The target is the archaeal 50S ribosomal protein L24, with the sequence: MVTYPDLDNTSYFTNRLLENKAGEKKGKIIMWRNKGEEIFRMILTCPECGTVNEKKQEFAKKPYRPNCDNCGAKFVIAKLKKEKPKK

The starting binder is a nanobody (VHH), with the sequence: EVKLVESGGGLVQPGGSLRLSCAASGGSSRILSDGWYRQTPGKQRDLVADISIFGRLKYGDSVKGRFTISRDNTKNTVYLQMNSLKPEDTAVYYCARRVLGDDGYMDGAYYYWGQGTQVTVSS

Co-folded model of the target and the binder:
Amino acid sequence: MVTYPDLDNTSYFTNRLLENKAGEKKGKIIMWRNKGEEIFRMILTCPECGTVNEKKQEFAKKPYRPNCDNCGAKFVIAKLKKEKPKK
Amino acid sequence: EVKLVESGGGLVQPGGSLRLSCAASGGSSRILSDGWYRQTPGKQRDLVADISIFGRLKYGDSVKGRFTISRDNTKNTVYLQMNSLKPEDTAVYYCARRVLGDDGYMDGAYYYWGQGTQVTVSS
Repeated sequence: MVTYPDLDNTSYFTNRLLENKAGEKKGKIIMWRNKGEEIFRMILTCPECGTVNEKKQEFAKKPYRPNCDNCGAKFVIAKLKKEKPKK
Repeated sequence: EVKLVESGGGLVQPGGSLRLSCAASGGSSRILSDGWYRQTPGKQRDLVADISIFGRLKYGDSVKGRFTISRDNTKNTVYLQMNSLKPEDTAVYYCARRVLGDDGYMDGAYYYWGQGTQVTVSS
């Protein structure tokens, strides 16, 4: 059963598309960390093999690098540009 | 540019109903939730209702059972249906969109606010 995060009880959250090797945005990741925890939780749809990974993963440092447990593909969660209206 | 424009406020008798609308225009990324807050002079803005990107609903205790938040994603519009209005509901009502900052940490989240719409419940 997929359980989405309670955003009021999270310290980290990201929701983004993932590219395969061809540059196609065929995957996605929702990744979060609950307040008071160090482990990250995720729902990762692999853009290479299509497997939905629902798992926990530790990261030692940024950038965070989740992977697909089925095919081994690795991804980088880079800092996003801030999207505010300009004056 | 993201703008939030409220409508639907006004004067209504106790026991009456109003429906507020909040139209969002412009681009918006990393949305966490949309909601309604209200404020009376000299007080902080209080949560009225919130709907997250995952559909989780929250209501202030004083409005539960009387107010309903909903969202129409095709119109980029959020609604607040207010029933059984009481004089205590008199306030300026603000639409708000909460967004995540660029690094994913929730303490960097911030709000876009509308200009507010006055709701007055009086005989």

Both chains are numbered sequentially, with no antibody numbering scheme. None of these binders has been made or assayed, and all structures and binding outcomes are computed.

The site on the target combines a hydrophobic patch (Tyr4, Pro5, Leu7, Phe13 and Ile30), the acidic loop residues Asp6 and Asp8, a strand running through Ser11, Tyr12 and Phe13, and a lysine-rich stretch around Leu80. The binder meets it with all three complementarity-determining regions (CDRs). Each trial mutates the best binder so far, called the reference, and is judged against it.

## Trial 1: positions 29 and 56

With serine 29 to lysine and arginine 56 to asparagine introduced, predicted affinity falls. Ser29 in CDR1 has no stable target contact, while Arg56 in CDR2 rests against target Asp6. Removing a positive charge beside that acid may be the cost, but the mutations are not separated and the variant cannot be placed reliably.

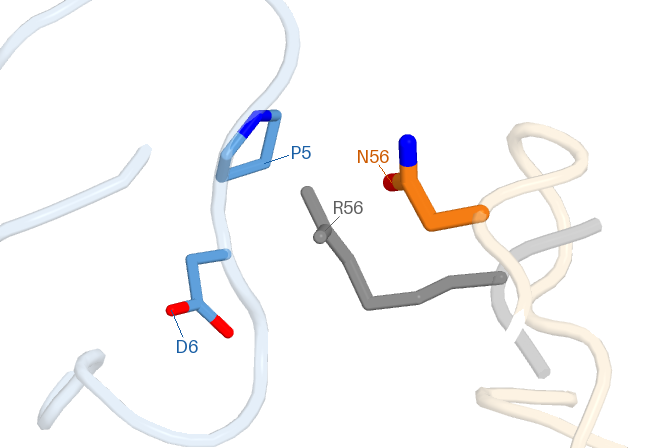
Arginine 56 to asparagine near target Pro5 and Asp6, with the old side chain gray, the new one orange and target residues blue. These views use one predicted model apiece and draw its polar contacts as dashes; the text counts only contacts that most of the models share.

## Trial 2: positions 104 and 112

Once glycine 104 to tyrosine and tyrosine 112 to leucine are made in CDR3, binding is expected to decrease. In the reference, Gly104 shares a backbone hydrogen bond with target Phe13, and Tyr112 lies against target Pro85. Either interaction could suffer, but the variant's pose is too uncertain to tell.

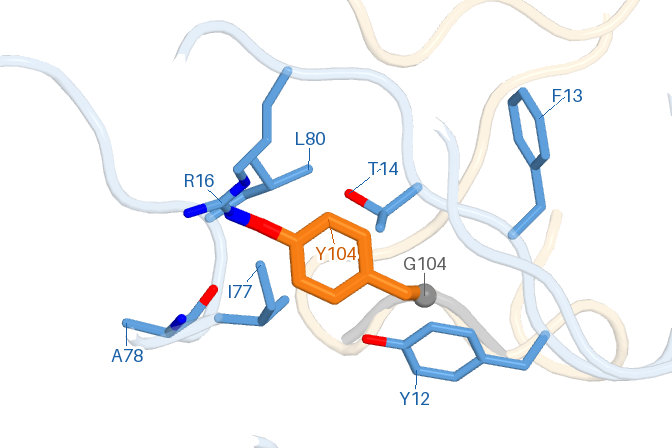
Glycine 104 to tyrosine, with target Tyr12, Phe13, Thr14 and Arg16.

## Trial 3: positions 30 and 56

For arginine 30 to histidine with arginine 56 to histidine, the prediction is little change. In CDR1, His30 keeps target Leu80 but loses Lys82, Glu83 and a hydrogen bond to the Lys81 backbone. His56 leaves target Asp6 and only grazes Tyr4 and Pro5. Neither arginine seems indispensable, though the reference keeps both.

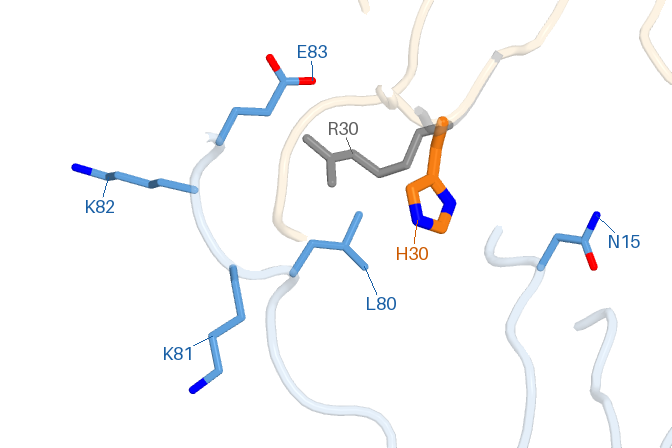
Arginine 30 to histidine, with target Leu80 through Glu83.

## Trial 4: position 53

Taken alone, isoleucine 53 to histidine is predicted to make binding far weaker. Ile53 in CDR2 sits against target Phe13, and the variant has no dependable pose. A polar imidazole is probably a poor substitute for a branched hydrocarbon on this hydrophobic patch.

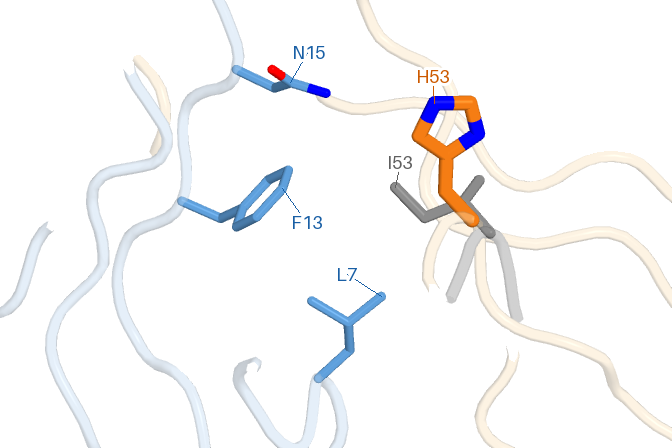
Isoleucine 53 to histidine, with target Leu7, Phe13 and Asn15.

## Trial 5: positions 54 and 110

Carrying phenylalanine 54 to lysine and tyrosine 110 to asparagine, the binder is severely impaired in predicted binding. Phe54 in CDR2 touches all five residues of the target's hydrophobic patch, whereas Tyr110 in CDR3 merely brushes target Lys82, Glu83 and Lys84. A charge in the patch is the likelier cause, though the paired mutations and an unresolved pose leave this open.

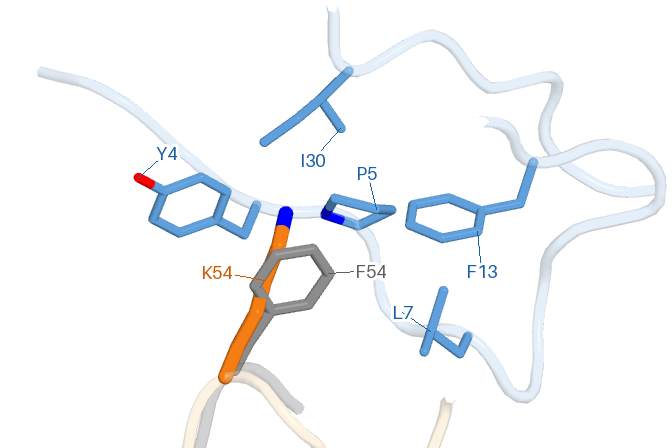
Phenylalanine 54 to lysine, overlaid on the earlier design's pose, with target Tyr4, Pro5, Leu7, Phe13 and Ile30.

## Trial 6: position 54

For the phenylalanine 54 to serine variant, the computed strength of binding shrinks. No reliable arrangement of the complex emerges. A small hydroxyl-bearing side chain presumably cannot cover the nonpolar surface that the phenyl ring buries.

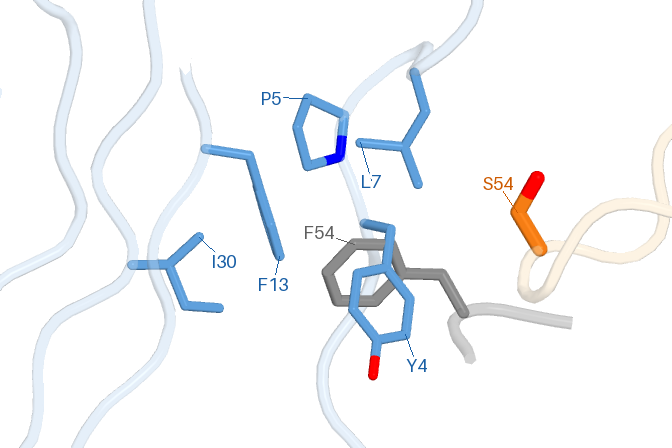
Phenylalanine 54 to serine, with target Tyr4, Pro5, Leu7, Phe13 and Ile30.

## Trial 7: position 54

With phenylalanine 54 to tyrosine introduced, predicted affinity falls sharply. The pose is again uncertain, although only a hydroxyl is added. The patch may have neither room nor a partner for a polar tip, which could explain why tyrosine fares worse than the short serine.

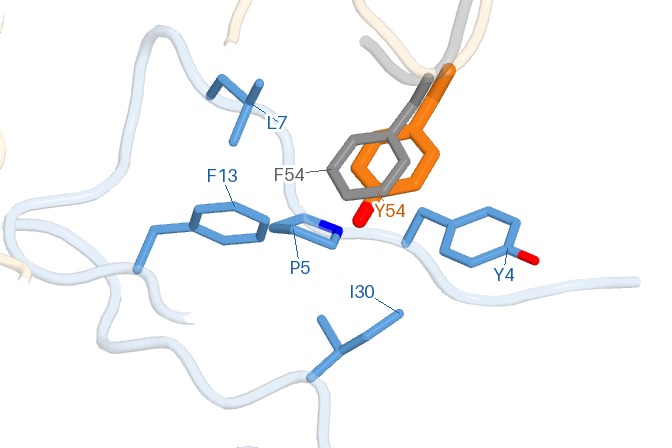
Phenylalanine 54 to tyrosine, with target Tyr4, Pro5, Leu7, Phe13 and Ile30.

## Trial 8: position 105

Once tyrosine 105 to histidine is made, binding is expected to stay level with the reference. This CDR3 position still lies against target Tyr12 and Lys62, and its hydrogen bond moves from target Tyr64 to Lys62. Binder Asp102 loses its packing against target Lys82. One polar ring seems to stand in for another, and the mutation is not kept.

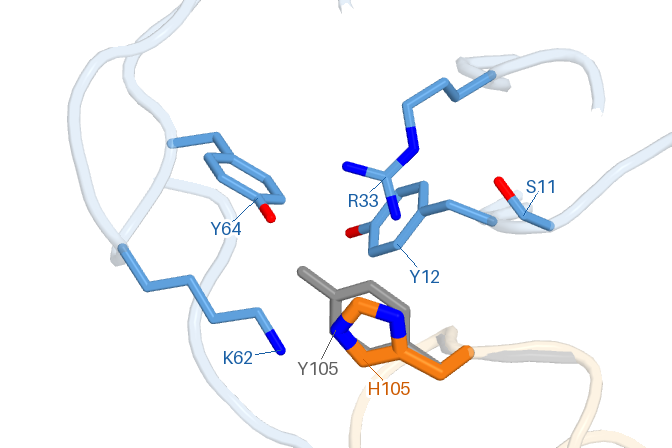
Tyrosine 105 to histidine, with target Tyr12, Lys62 and Tyr64.

## Trial 9: positions 53 and 104

For isoleucine 53 to phenylalanine with glycine 104 to leucine, the prediction is worse binding. Both original residues engage target Phe13, one by side chain and one by backbone. Added bulk may crowd that region, but there is no trustworthy pose, and neither mutation can be singled out.

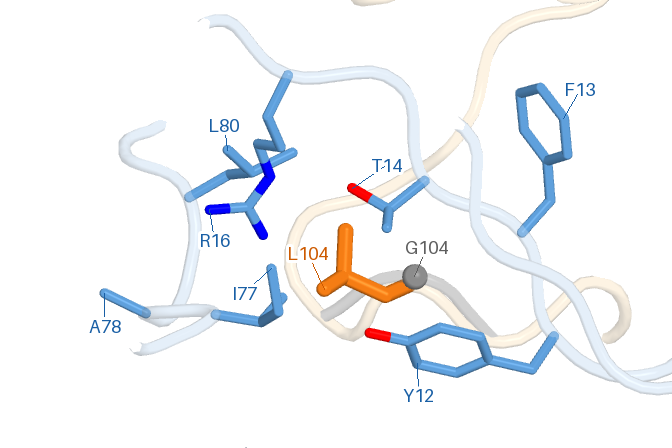
Glycine 104 to leucine, with target Tyr12, Phe13, Thr14 and Arg16.

## Trial 10: position 102

Taken alone, aspartate 102 to tyrosine is predicted to tighten binding. This CDR3 position gives up its packing and salt bridge with target Lys79, keeps its backbone hydrogen bond with Leu80, and now lies along Leu80 and Lys81 as well as Lys82. Lysines have long hydrocarbon stems, so a ring may gain more here than an opposite charge does. The variant becomes the reference.

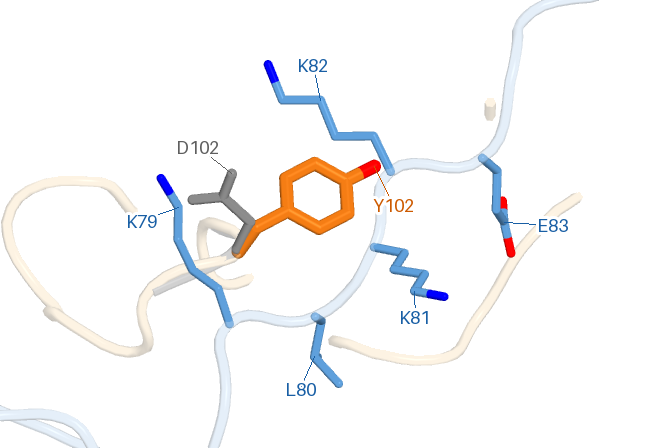
Aspartate 102 to tyrosine, with target Lys79 through Glu83.

## Trial 11: position 27

Carrying glycine 27 to serine, the binder is essentially unchanged in predicted binding. Gly27 in CDR1 makes no lasting contact, and serine only just reaches target Glu83, apparently too lightly to matter. The reference stands.

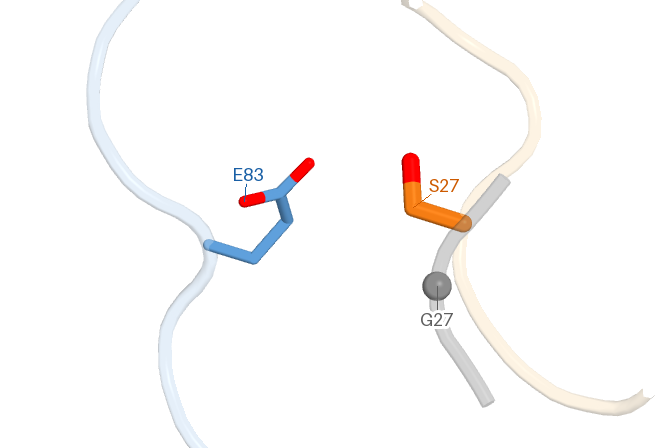
Glycine 27 to serine, with target Glu83.

## Trial 12: position 56

For the arginine 56 to lysine variant, the computed strength of binding persists. In the current reference, Arg56 both packs against target Asp6 and forms a salt bridge with it. Lysine loses the packing but bridges to Asp6 and Asp8, a seemingly even exchange. Arginine is retained.

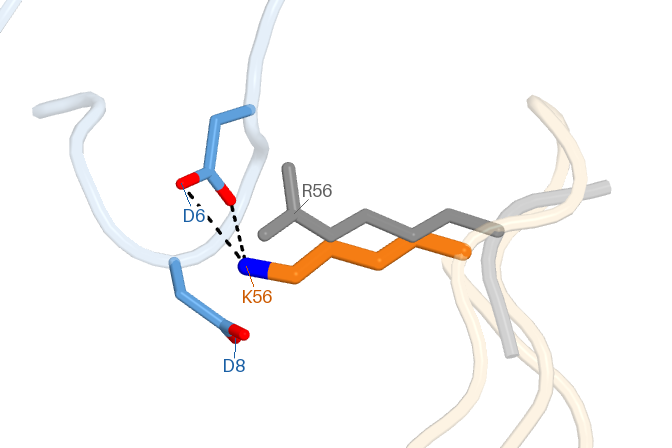
Arginine 56 to lysine, with target Asp6 and Asp8.

## Trial 13: position 105

With tyrosine 105 to leucine introduced, predicted affinity holds steady. Leucine forfeits the contacts with target Lys62 and Tyr64 and only skims Ser11, Tyr12 and Arg33, while binder Met106 gains contact with target Phe13. Either that gain compensates or the tyrosine contributes little. The reference is unchanged.

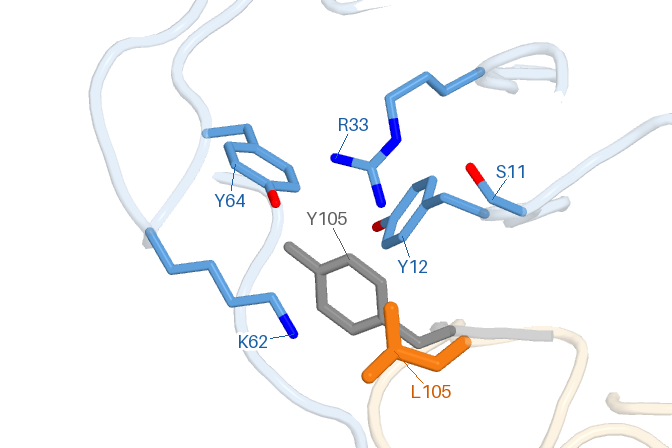
Tyrosine 105 to leucine, with target Ser11, Tyr12, Arg33, Lys62 and Tyr64.

## Trial 14: position 106

Once methionine 106 to leucine is made, binding is expected to decrease. Met106 in CDR3 spans target Leu7, Thr10, Ser11 and Tyr12. Leucine keeps the backbone hydrogen bond with Ser11 but no longer reaches Leu7 or Tyr12. Binder Phe54 also loses target Leu7, and binder Arg98 its salt bridge with target Asp8, suggesting that the shorter, branched side chain unsettles its surroundings.

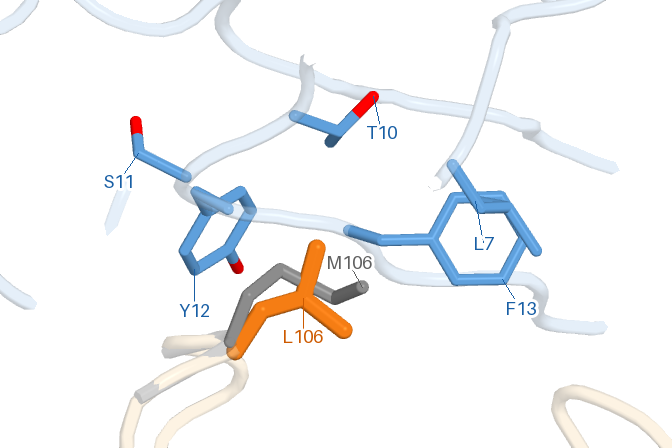
Methionine 106 to leucine, with target Leu7 and Thr10 through Phe13.

## Trial 15: position 106

For methionine 106 to glutamine, the prediction is much worse binding. Glutamine holds only target Thr10, by packing and a hydrogen bond, and binder Tyr102 loses target Leu80 and Lys81. New hydrogen bonds from binder Arg30 and Gly101 to the target backbone at Lys81 and Glu83 do not make up the difference. Since glutamine has a similar length, methionine's nonpolar character probably matters too.

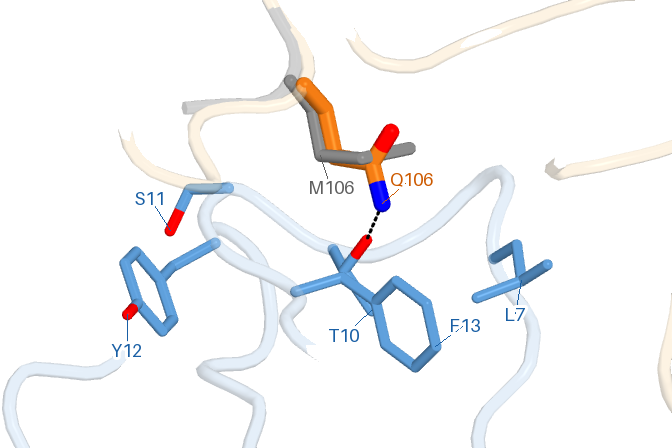
Methionine 106 to glutamine, with target Leu7 and Thr10 through Phe13.

## Trial 16: position 32

Taken alone, leucine 32 to tyrosine is predicted to loosen binding greatly. Leu32 in CDR1 nestles against target Leu7 and Phe13. The variant cannot be positioned with confidence, perhaps because a larger, rigid ring with a hydroxyl does not fit there.

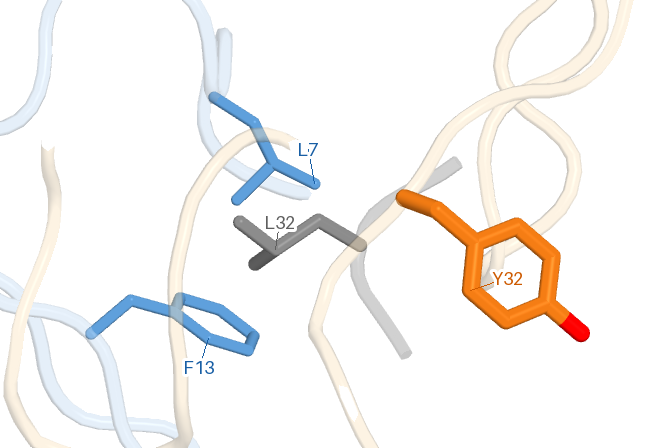
Leucine 32 to tyrosine, with target Leu7 and Phe13.

## Trial 17: position 102

Carrying tyrosine 102 to tryptophan, the binder is impaired in predicted binding. The backbone hydrogen bond with target Leu80 and the contact with Lys82 survive, but packing shifts from Leu80 and Lys81 to Lys79, much as with the original aspartate. How the ring fits this loop seems to count for more than its size.

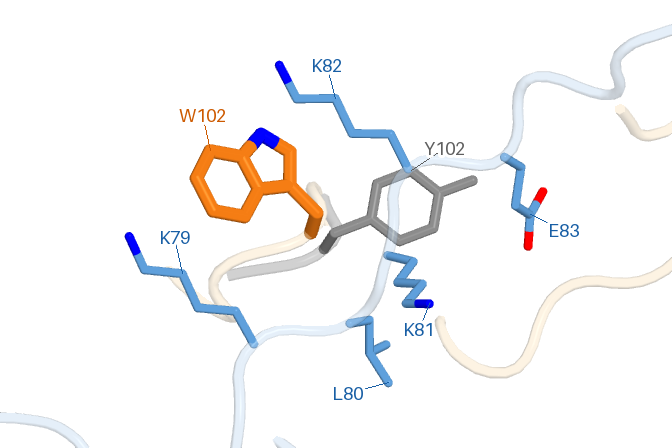
Tyrosine 102 to tryptophan, with target Lys79 through Glu83.

## Trial 18: position 104

For the glycine 104 to aspartate variant, the computed strength of binding grows. Aspartate preserves the backbone hydrogen bond with target Phe13, packs along Tyr12 through Thr14, hydrogen-bonds to Tyr12 and Thr14, and forms a salt bridge with Arg16. These gains apparently outweigh the loss of the contacts that binder Arg30 and Tyr102 make with target Leu80. A short carboxylate may suit these partners better than tyrosine or leucine, although each of those came with a second mutation. The variant becomes the reference.

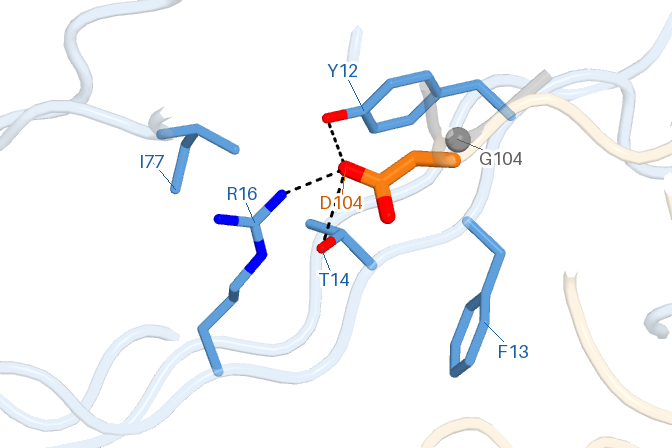
Glycine 104 to aspartate, with target Tyr12, Phe13, Thr14 and Arg16.

## Trial 19: positions 28 and 105

With serine 28 to aspartate and tyrosine 105 to tryptophan introduced, predicted affinity rises. Position 28 in CDR1 has no persistent target contact before or after. Trp105 leaves target Lys62 and Tyr64 and spreads over Ser11, Tyr12 and Arg33. Binder Arg30 regains target Leu80 and binder Tyr102 settles against target Lys81 and Lys82, while binder Asp104 loses its packing against target Phe13. The broad indole is a plausible contributor, but a longer-range charge effect of Asp28 cannot be excluded. Both mutations are carried forward.

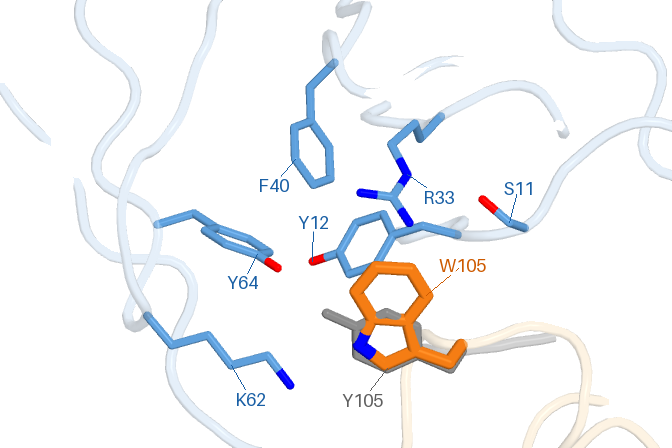
Tyrosine 105 to tryptophan, with target Ser11, Tyr12, Arg33, Lys62 and Tyr64.

## The resulting design

The best design combines Asp28, Tyr102, Asp104 and Trp105, and is predicted to bind far better than the starting nanobody, with a confidently modelled interface. Its sequence is: EVKLVESGGGLVQPGGSLRLSCAASGGDSRILSDGWYRQTPGKQRDLVADISIFGRLKYGDSVKGRFTISRDNTKNTVYLQMNSLKPEDTAVYYCARRVLGYDDWMDGAYYYWGQGTQVTVSS

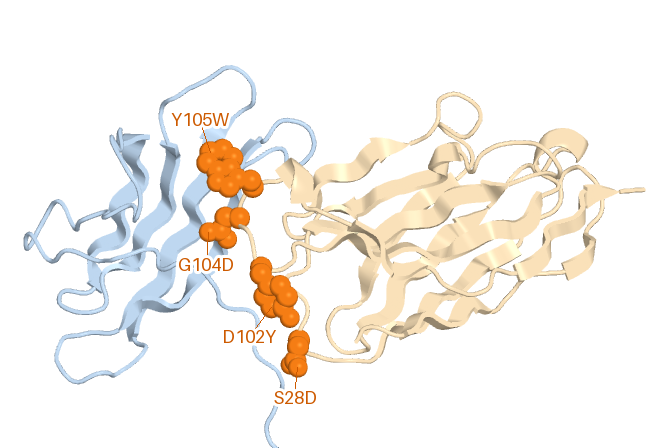
The whole final complex, with the target pale blue, the binder pale orange and the side chains that differ from the start as orange spheres.

The predictions favor a closely fitted nonpolar core around target Leu7 and Phe13, built from binder Leu32, Ile53, Phe54 and Met106, alongside the unvaried Leu100. Polar replacements at those four positions are best avoided, as is even leucine at 106. At the acidic loop, binder Lys58 and Arg98, also unvaried, pair with target Asp8, while position 56 accepts arginine or lysine.

The predicted gains centre on CDR3. They favor tyrosine over aspartate or tryptophan at 102, against the target's lysine-rich loop, and a short acid at 104, within reach of target Tyr12, Thr14 and Arg16. Position 105 is tolerant, with tryptophan favored in the company of Asp28. The preferred binder leaves the core intact, keeps the backbone hydrogen bonds from positions 104 and 106 to the target strand, and adds matched side-chain contacts around them.